A methionine lies between the two cysteines of a classic heme-attachment motif, on the surface we are looking at today. It belongs to our target, cytochrome c from Nitrospinota, and facing it is a helical minibinder of 72 residues.

Here is the target: MRRQRRVRIWVRGIMVFFAGGLFLGSSVWAEESGQCPQPRFTGKAPDAVYNLKNPLEPNPENLSAGEVLFQNRAKPMPCKMCHGVKGDGQGPMSKGFDPPPRNFTCAQTINGVPDGQLFWIIQNGSPGTGMLAFKSLKDDQVWQVVLFIRKLVQP

And here is the starting binder: RDLEELLDRFGDGGEEDREFRAYMSESRTRKLLQRLNKDDDDYYYYQFLLYLRRLYKSDPPRFRRFMRKLIE

A model of the two together, with the target as the first chain:
Amino acid sequence: MRRQRRVRIWVRGIMVFFAGGLFLGSSVWAEESGQCPQPRFTGKAPDAVYNLKNPLEPNPENLSAGEVLFQNRAKPMPCKMCHGVKGDGQGPMSKGFDPPPRNFTCAQTINGVPDGQLFWIIQNGSPGTGMLAFKSLKDDQVWQVVLFIRKLVQP
Amino acid sequence: RDLEELLDRFGDGGEEDREFRAYMSESRTRKLLQRLNKDDDDYYYYQFLLYLRRLYKSDPPRFRRFMRKLIE
């Protein structure tokens, strides 16, 4: 009878797979600071913003301005306080957040995120997370931070 | 000293303030705040305390989870 073979194969495959999957599933659910890749929990920007490309050239002046904002000058806090000096999501405040801050060094996570999505998240924050809205930054300052964030990605 | 002055500015003696002050006065929290104050100017220290106060007022359970994880 095909039914009894299906049940035994199904139970063996599922039991072995679920046993391994249960162990791995528990690991996949629990996010850690600096994890790569990270699940996306952020709501999508409106289509008009989502599809924007960074209008700034990645020249030394713009990258330096982005770095200064990221490391020192962004308000209400420098980005490094949560994301870390290296942008690895392990800043001094990172342990308090659930989900953890984005690891910008993770190509697998960040390369699939459009410029406009990063721009939107910086301006508006990410509801349900600890990512703050940076409403006091001018548009070009937000774009400069996005340029700098792209420089933090490691292959 | 600066922490106590700021806590006095935020306090009104109510139940919510008592819980917030207890978290801010915990020795691990004070050590964390002292490191932040030494590493950065008073602006970052003040902004971090404002963030904690806003979180406490808007979402006390989330504040408690945040503080537990932060000072572990």

Every structure and outcome you will hear about is a model prediction, and experiments might tell a different story. Mutations are always in the binder, and each mutant is built on the best design so far, which we call the baseline.

We begin with tyrosine 51 to histidine in helix 4, plus phenylalanine 66 to tryptophan and lysine 69 to aspartate in helix 5. If tested, this mutant should come out behind the starting design. Neither one docks convincingly, so contacts cannot tell us why.

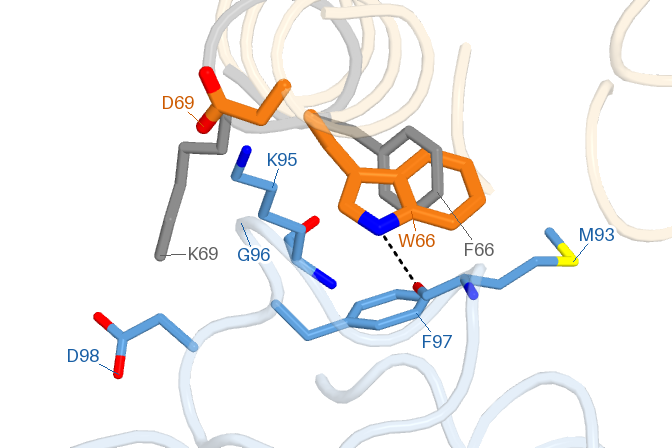
Phenylalanine 66 to tryptophan and lysine 69 to aspartate near target Met93, Phe97 and Asp98, with old side chains gray, new ones orange and target residues blue. These views use one predicted model apiece and draw its polar contacts as dashes; the text follows the consensus of the predictions, so the two can differ.

Glutamine 47 to serine, in helix 4, leaves the binder's predicted hold on the target tighter. We now have a credible pose, with Ser47 resting against the target's Met77 and hydrogen bonding to the backbone of Pro76. The shorter side chain may let the helix approach this loop. This becomes the baseline.

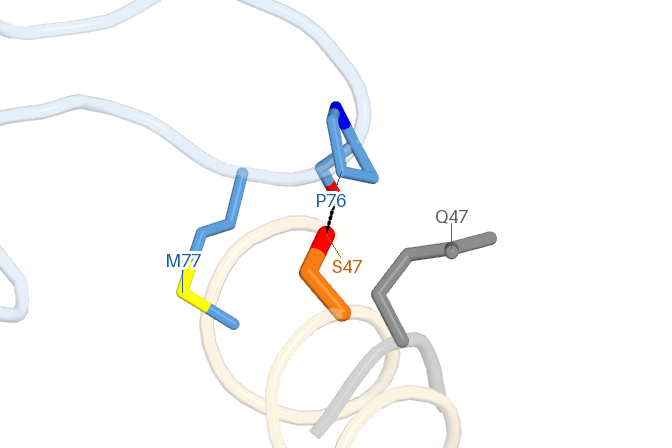
Glutamine 47 to serine, with target Pro76 and Met77.

Now take leucine 49 to valine, in the same helix. Put simply, the binder is expected to stick about as before. Neither side chain makes lasting contact with the target, and the baseline stays.

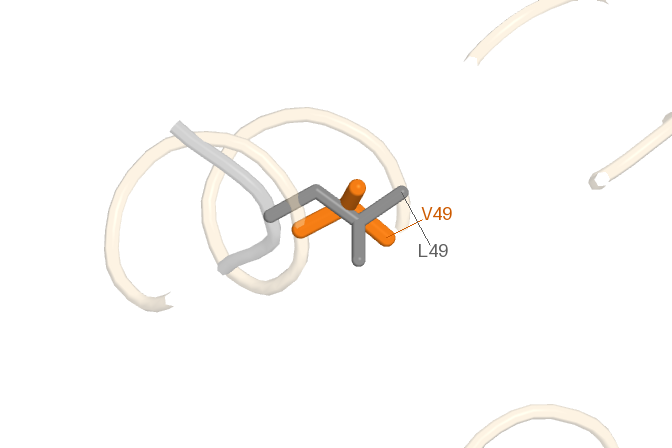
Leucine 49 to valine, with no target residue close enough to draw.

Per the model, phenylalanine 66 to glutamine probably impairs recognition severely. The ring lay against the target's Gly96 and Phe97, and without it there is no reliable pose. A polar amide seems a poor cover for that nonpolar patch.

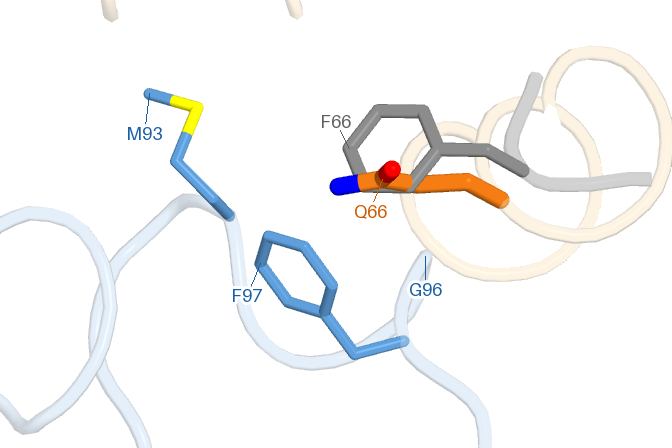
Phenylalanine 66 to glutamine, laid onto the earlier pose, with target Met93, Gly96 and Phe97.

Next come aspartate 40 to asparagine in a loop, tyrosine 44 to glutamate in helix 4, and lysine 69 to arginine. This mutant behaves as an improved binder in the prediction. Asn40 reaches the target's Met81, where the aspartate had no steady partner. Glu44 gives up the tyrosine's hydrogen bonds to target Gln71 and Asn72 and its contact with Pro78, but stays against Lys80 and Met81 and forms a salt bridge with that lysine. Arg69 keeps touching target Gly96 and adds a salt bridge to Asp98. Charge pairing plausibly helps, though we cannot divide the credit. All three mutations go forward.

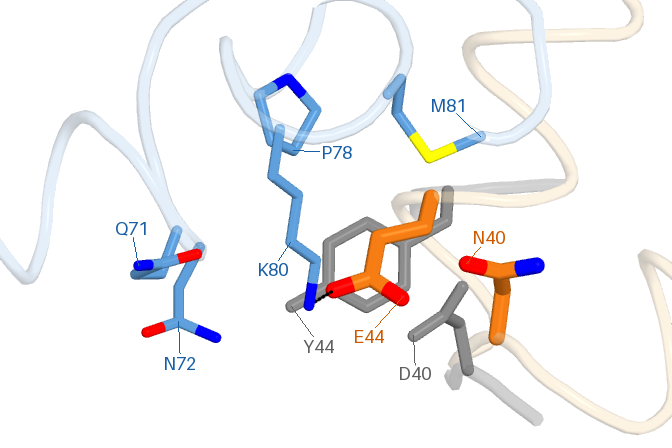
Tyrosine 44 to glutamate and aspartate 40 to asparagine, with target Gln71, Asn72, Pro78, Lys80 and Met81.

Next to that baseline, the mutant with tyrosine 51 to asparagine and, at the tail, glutamate 72 to phenylalanine is predicted to bind far worse. Tyr51 spanned the target's Met77, Met93, Phe97 and Leu132, whereas asparagine keeps only Phe97, and the pose changes. Position 72 loses just a glancing contact with target Lys95, so the missing tyrosine ring is the likelier cause.

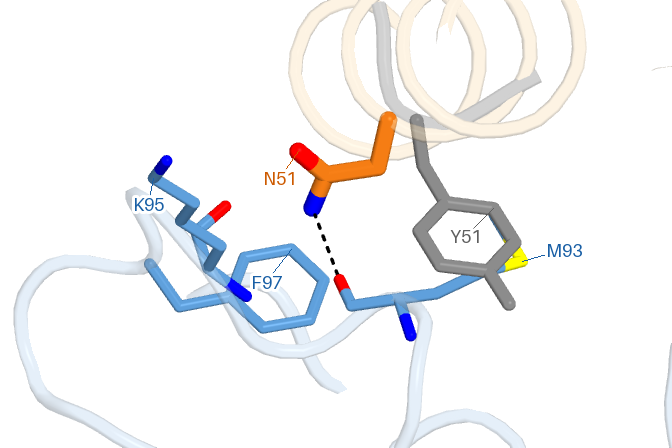
Tyrosine 51 to asparagine, with the old binder laid onto the new pose, near target Met93, Lys95 and Phe97.

If we test glycine 14 to serine with phenylalanine 66 to methionine, the mutant should fall behind the baseline. Position 14, in a loop, stays off the interface. Met66 still meets the target's Gly96 and Phe97 but misses Met93, which the ring reaches in this baseline. The binder's Tyr43 also loses a hydrogen bond to the backbone of target Pro76.

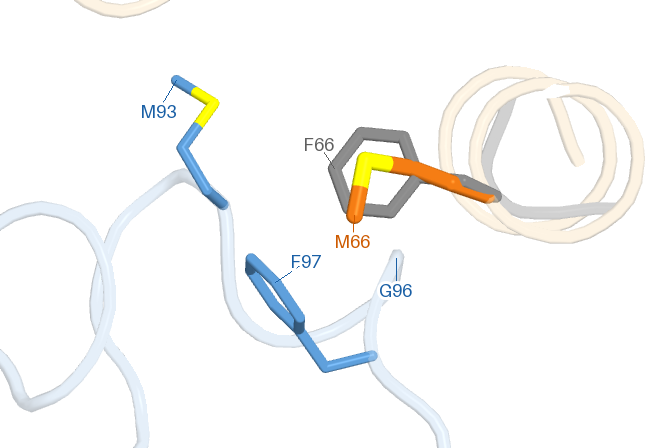
Phenylalanine 66 to methionine, with target Met93, Gly96 and Phe97.

Pairing phenylalanine 66 to methionine with serine 58 to arginine, in helix 4, leaves the modelled hold looser. Position 58 finds no partner before or after, and Met66 again misses target Met93. The binder's Arg69 trades its salt bridge for hydrogen bonds to the backbone of target Lys95 and Phe97. Being hydrophobic may not be enough at 66 without the breadth of a ring.

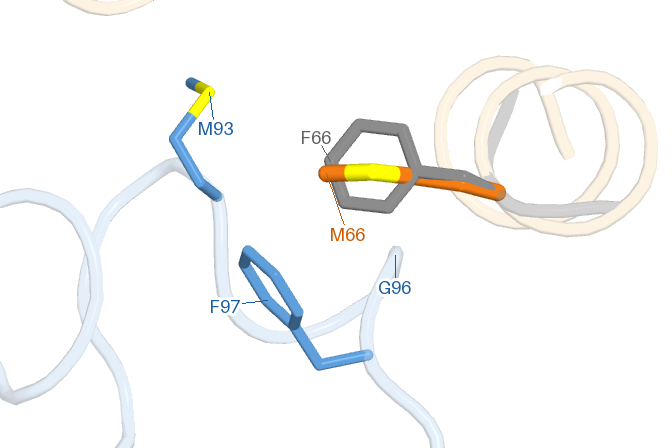
Phenylalanine 66 to methionine, beside target Met93, Gly96 and Phe97.

Consider asparagine 40 to arginine, arginine 69 to lysine and glutamate 72 to leucine. Together they are expected to make the binder stick far less tightly. The old residues touched the target's Met81, Asp98 and, faintly, Lys95, but this mutant finds no dependable pose, so we cannot single out a cause.

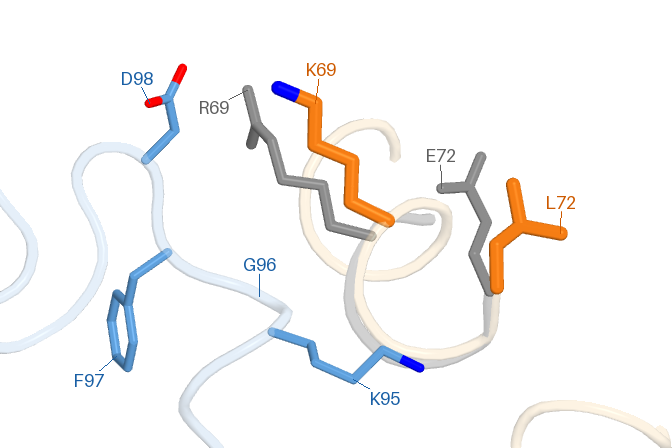
Arginine 69 to lysine and glutamate 72 to leucine, laid onto the earlier pose, with target Lys95 through Asp98.

According to the model, glutamate 44 to leucine with phenylalanine 66 to methionine probably does heavy damage to recognition. No clear pose survives. The other Met66 mutants still dock, which casts suspicion on Leu44, a side chain that cannot pair with the charge of target Lys80.

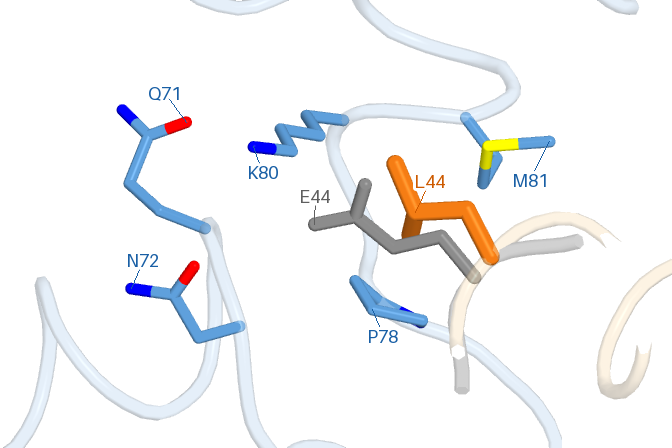
Glutamate 44 to leucine, with target Gln71, Asn72, Pro78, Lys80 and Met81.

Serine 58 to arginine, on its own, behaves in the model much like the baseline. Neither residue holds on to the target, and we keep the serine. This points to Met66 as the problem when the two were paired.

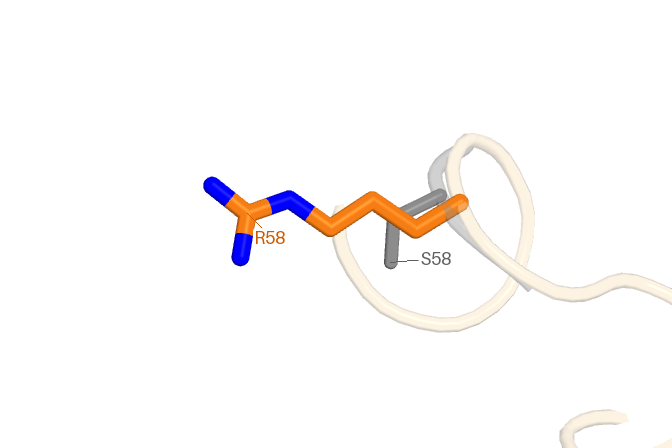
Serine 58 to arginine, with no target residue in range.

Next to the baseline, the mutant with leucine 36 to phenylalanine, in helix 3, and leucine 49 to valine is predicted to bind better. Leu36 touched only the target's Pro92, while the broader ring adds Met81 and Met93, whose flexible, sulfur-bearing side chains suit aromatic partners. The binder's Tyr43 also gains contact with target Met77. Val49 remains off the interface and made little difference alone, so Phe36 probably supplies the gain. Both enter the baseline.

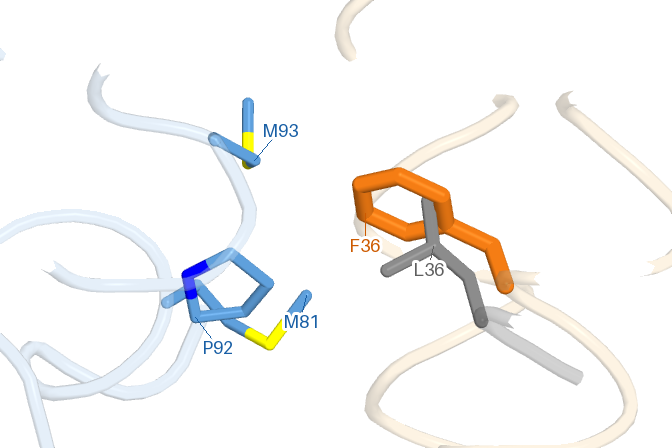
Leucine 36 to phenylalanine, with target Met81, Pro92 and Met93.

If serine 47 to aspartate and phenylalanine 48 to histidine are tested together, the mutant should trail far behind. Asp47 leaves the target's Met77 for a salt bridge with Lys75. His48 loses the phenylalanine's contact with target Met93 and only grazes Met77. The binder's Tyr43 loses its hydrogen bonds to the target's Ala74 and Pro76 backbone. New bonds appear elsewhere, but apparently cannot make up for putting polar groups beside these methionines.

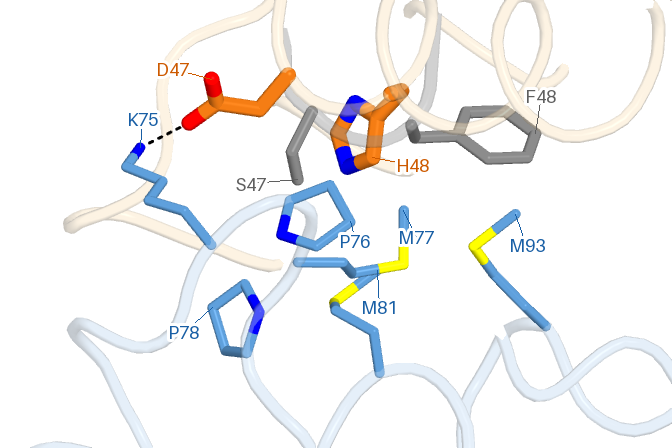
Serine 47 to aspartate and phenylalanine 48 to histidine, with target Lys75 through Pro78, Met81 and Met93.

Arginine 62 to isoleucine, in helix 5, leaves the computed hold much looser. The arginine hydrogen bonds to the backbone of target Thr129, whereas isoleucine can only lean on Gly128 and Thr129. The binder's Leu50 and Tyr51 gain contacts, but Phe36 and Tyr43 each lose some, so that bond may help seat the whole binder.

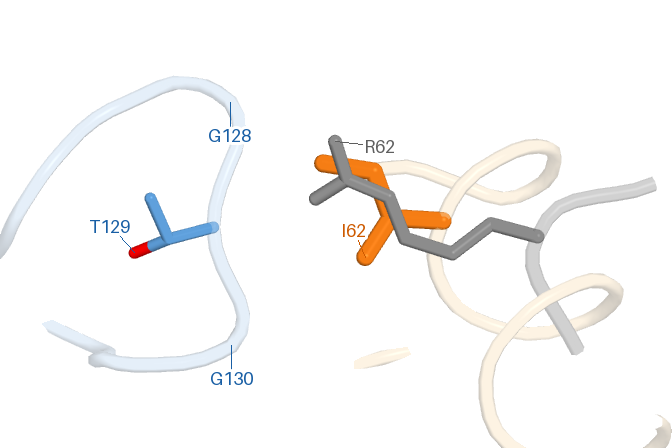
Arginine 62 to isoleucine, with target Gly128, Thr129 and Gly130.

Take tyrosine 43 to aspartate, in helix 4. Simply put, we expect this binder to stick less tightly. The tyrosine lies against the target's Arg73, Met77 and Pro78 and hydrogen bonds to the backbone of Ala74 and Pro76. Aspartate keeps none of this, presumably because it is too short and has no ring.

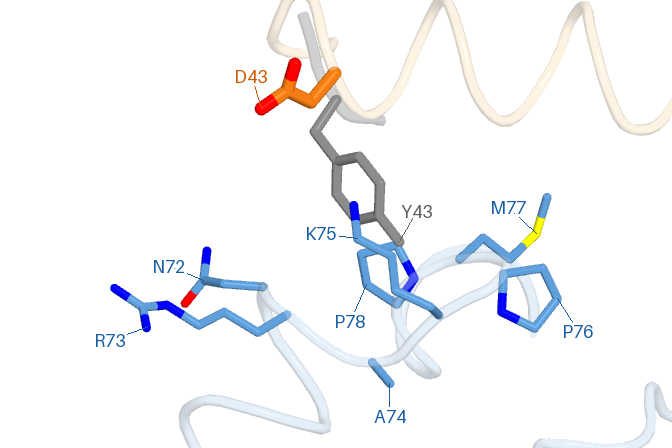
Tyrosine 43 to aspartate, with target Asn72 through Pro78.

Per the model, phenylalanine 10 to valine, in helix 1, with serine 58 to arginine probably leaves recognition intact. Neither position engages the target before or after, and the baseline stands.

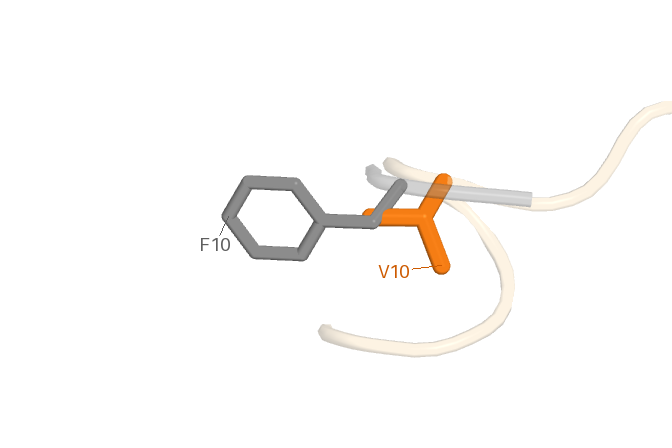
Phenylalanine 10 to valine, with no target residue nearby.

Now combine arginine 54 to leucine, in helix 4, with serine 58 to arginine and arginine 62 to isoleucine. This mutant behaves as a compromised binder in the prediction. Two previously idle positions join in: Leu54 meets the target's Pro76, and Arg58 touches Leu132 and hydrogen bonds to the backbone of Thr129 and Met131. But Ile62 again lacks the bond to Thr129, the binder's Phe36 slips off target Pro92 and Met93, and Tyr43 loses its bond to Ala74. The drop is smaller than with Ile62 alone, perhaps because Arg58 partly stands in for Arg62.

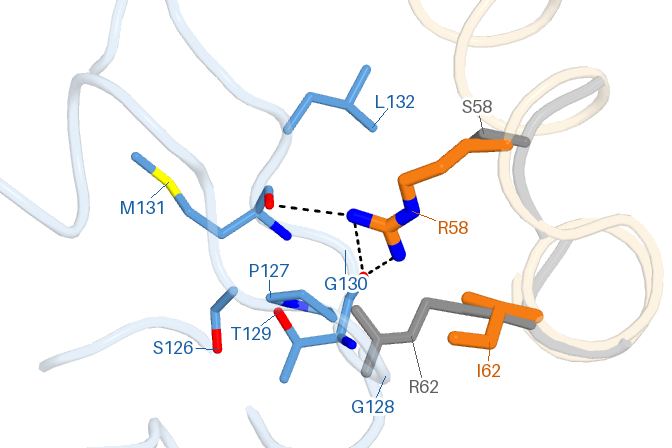
Serine 58 to arginine and arginine 62 to isoleucine, with the old binder laid onto the new pose, beside target Ser126 through Leu132.

The best design overall, predicted to bind far better than the start and with a confidently modelled interface, carries Phe36, Asn40, Glu44, Ser47, Val49 and Arg69.

Here is its sequence: RDLEELLDRFGDGGEEDREFRAYMSESRTRKLLQRFNKDNDDYEYYSFVLYLRRLYKSDPPRFRRFMRRLIE

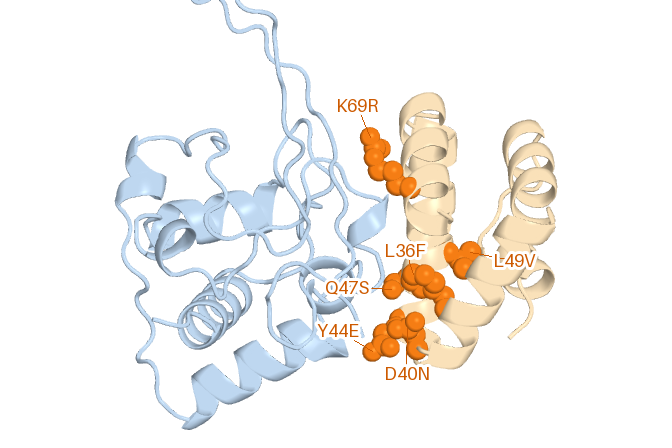
The whole final complex, with the target pale blue, the binder pale orange, and side chains that differ from the start as orange spheres.

So what does this target want? The predictions favor aromatic rings at binder positions 36, 48, 51 and 66, gathered with Leu70 around the target's Met93 and extending to Met77, Met81 and Phe97. They favor tyrosine at 43 and a small, neutral serine at 47 against the target loop holding Pro76 and Met77. Around this core, they favor Glu44 opposite target Lys80, Arg69 opposite Asp98, and Arg62 bonding to the backbone of Thr129. They argue against swapping the rings for smaller or more polar residues, or putting purely hydrophobic side chains at 44 or 62, even when new contacts appear. Some of these preferences rest on combined mutations, and the clearest single-mutation evidence is at 43, 47, 62 and 66.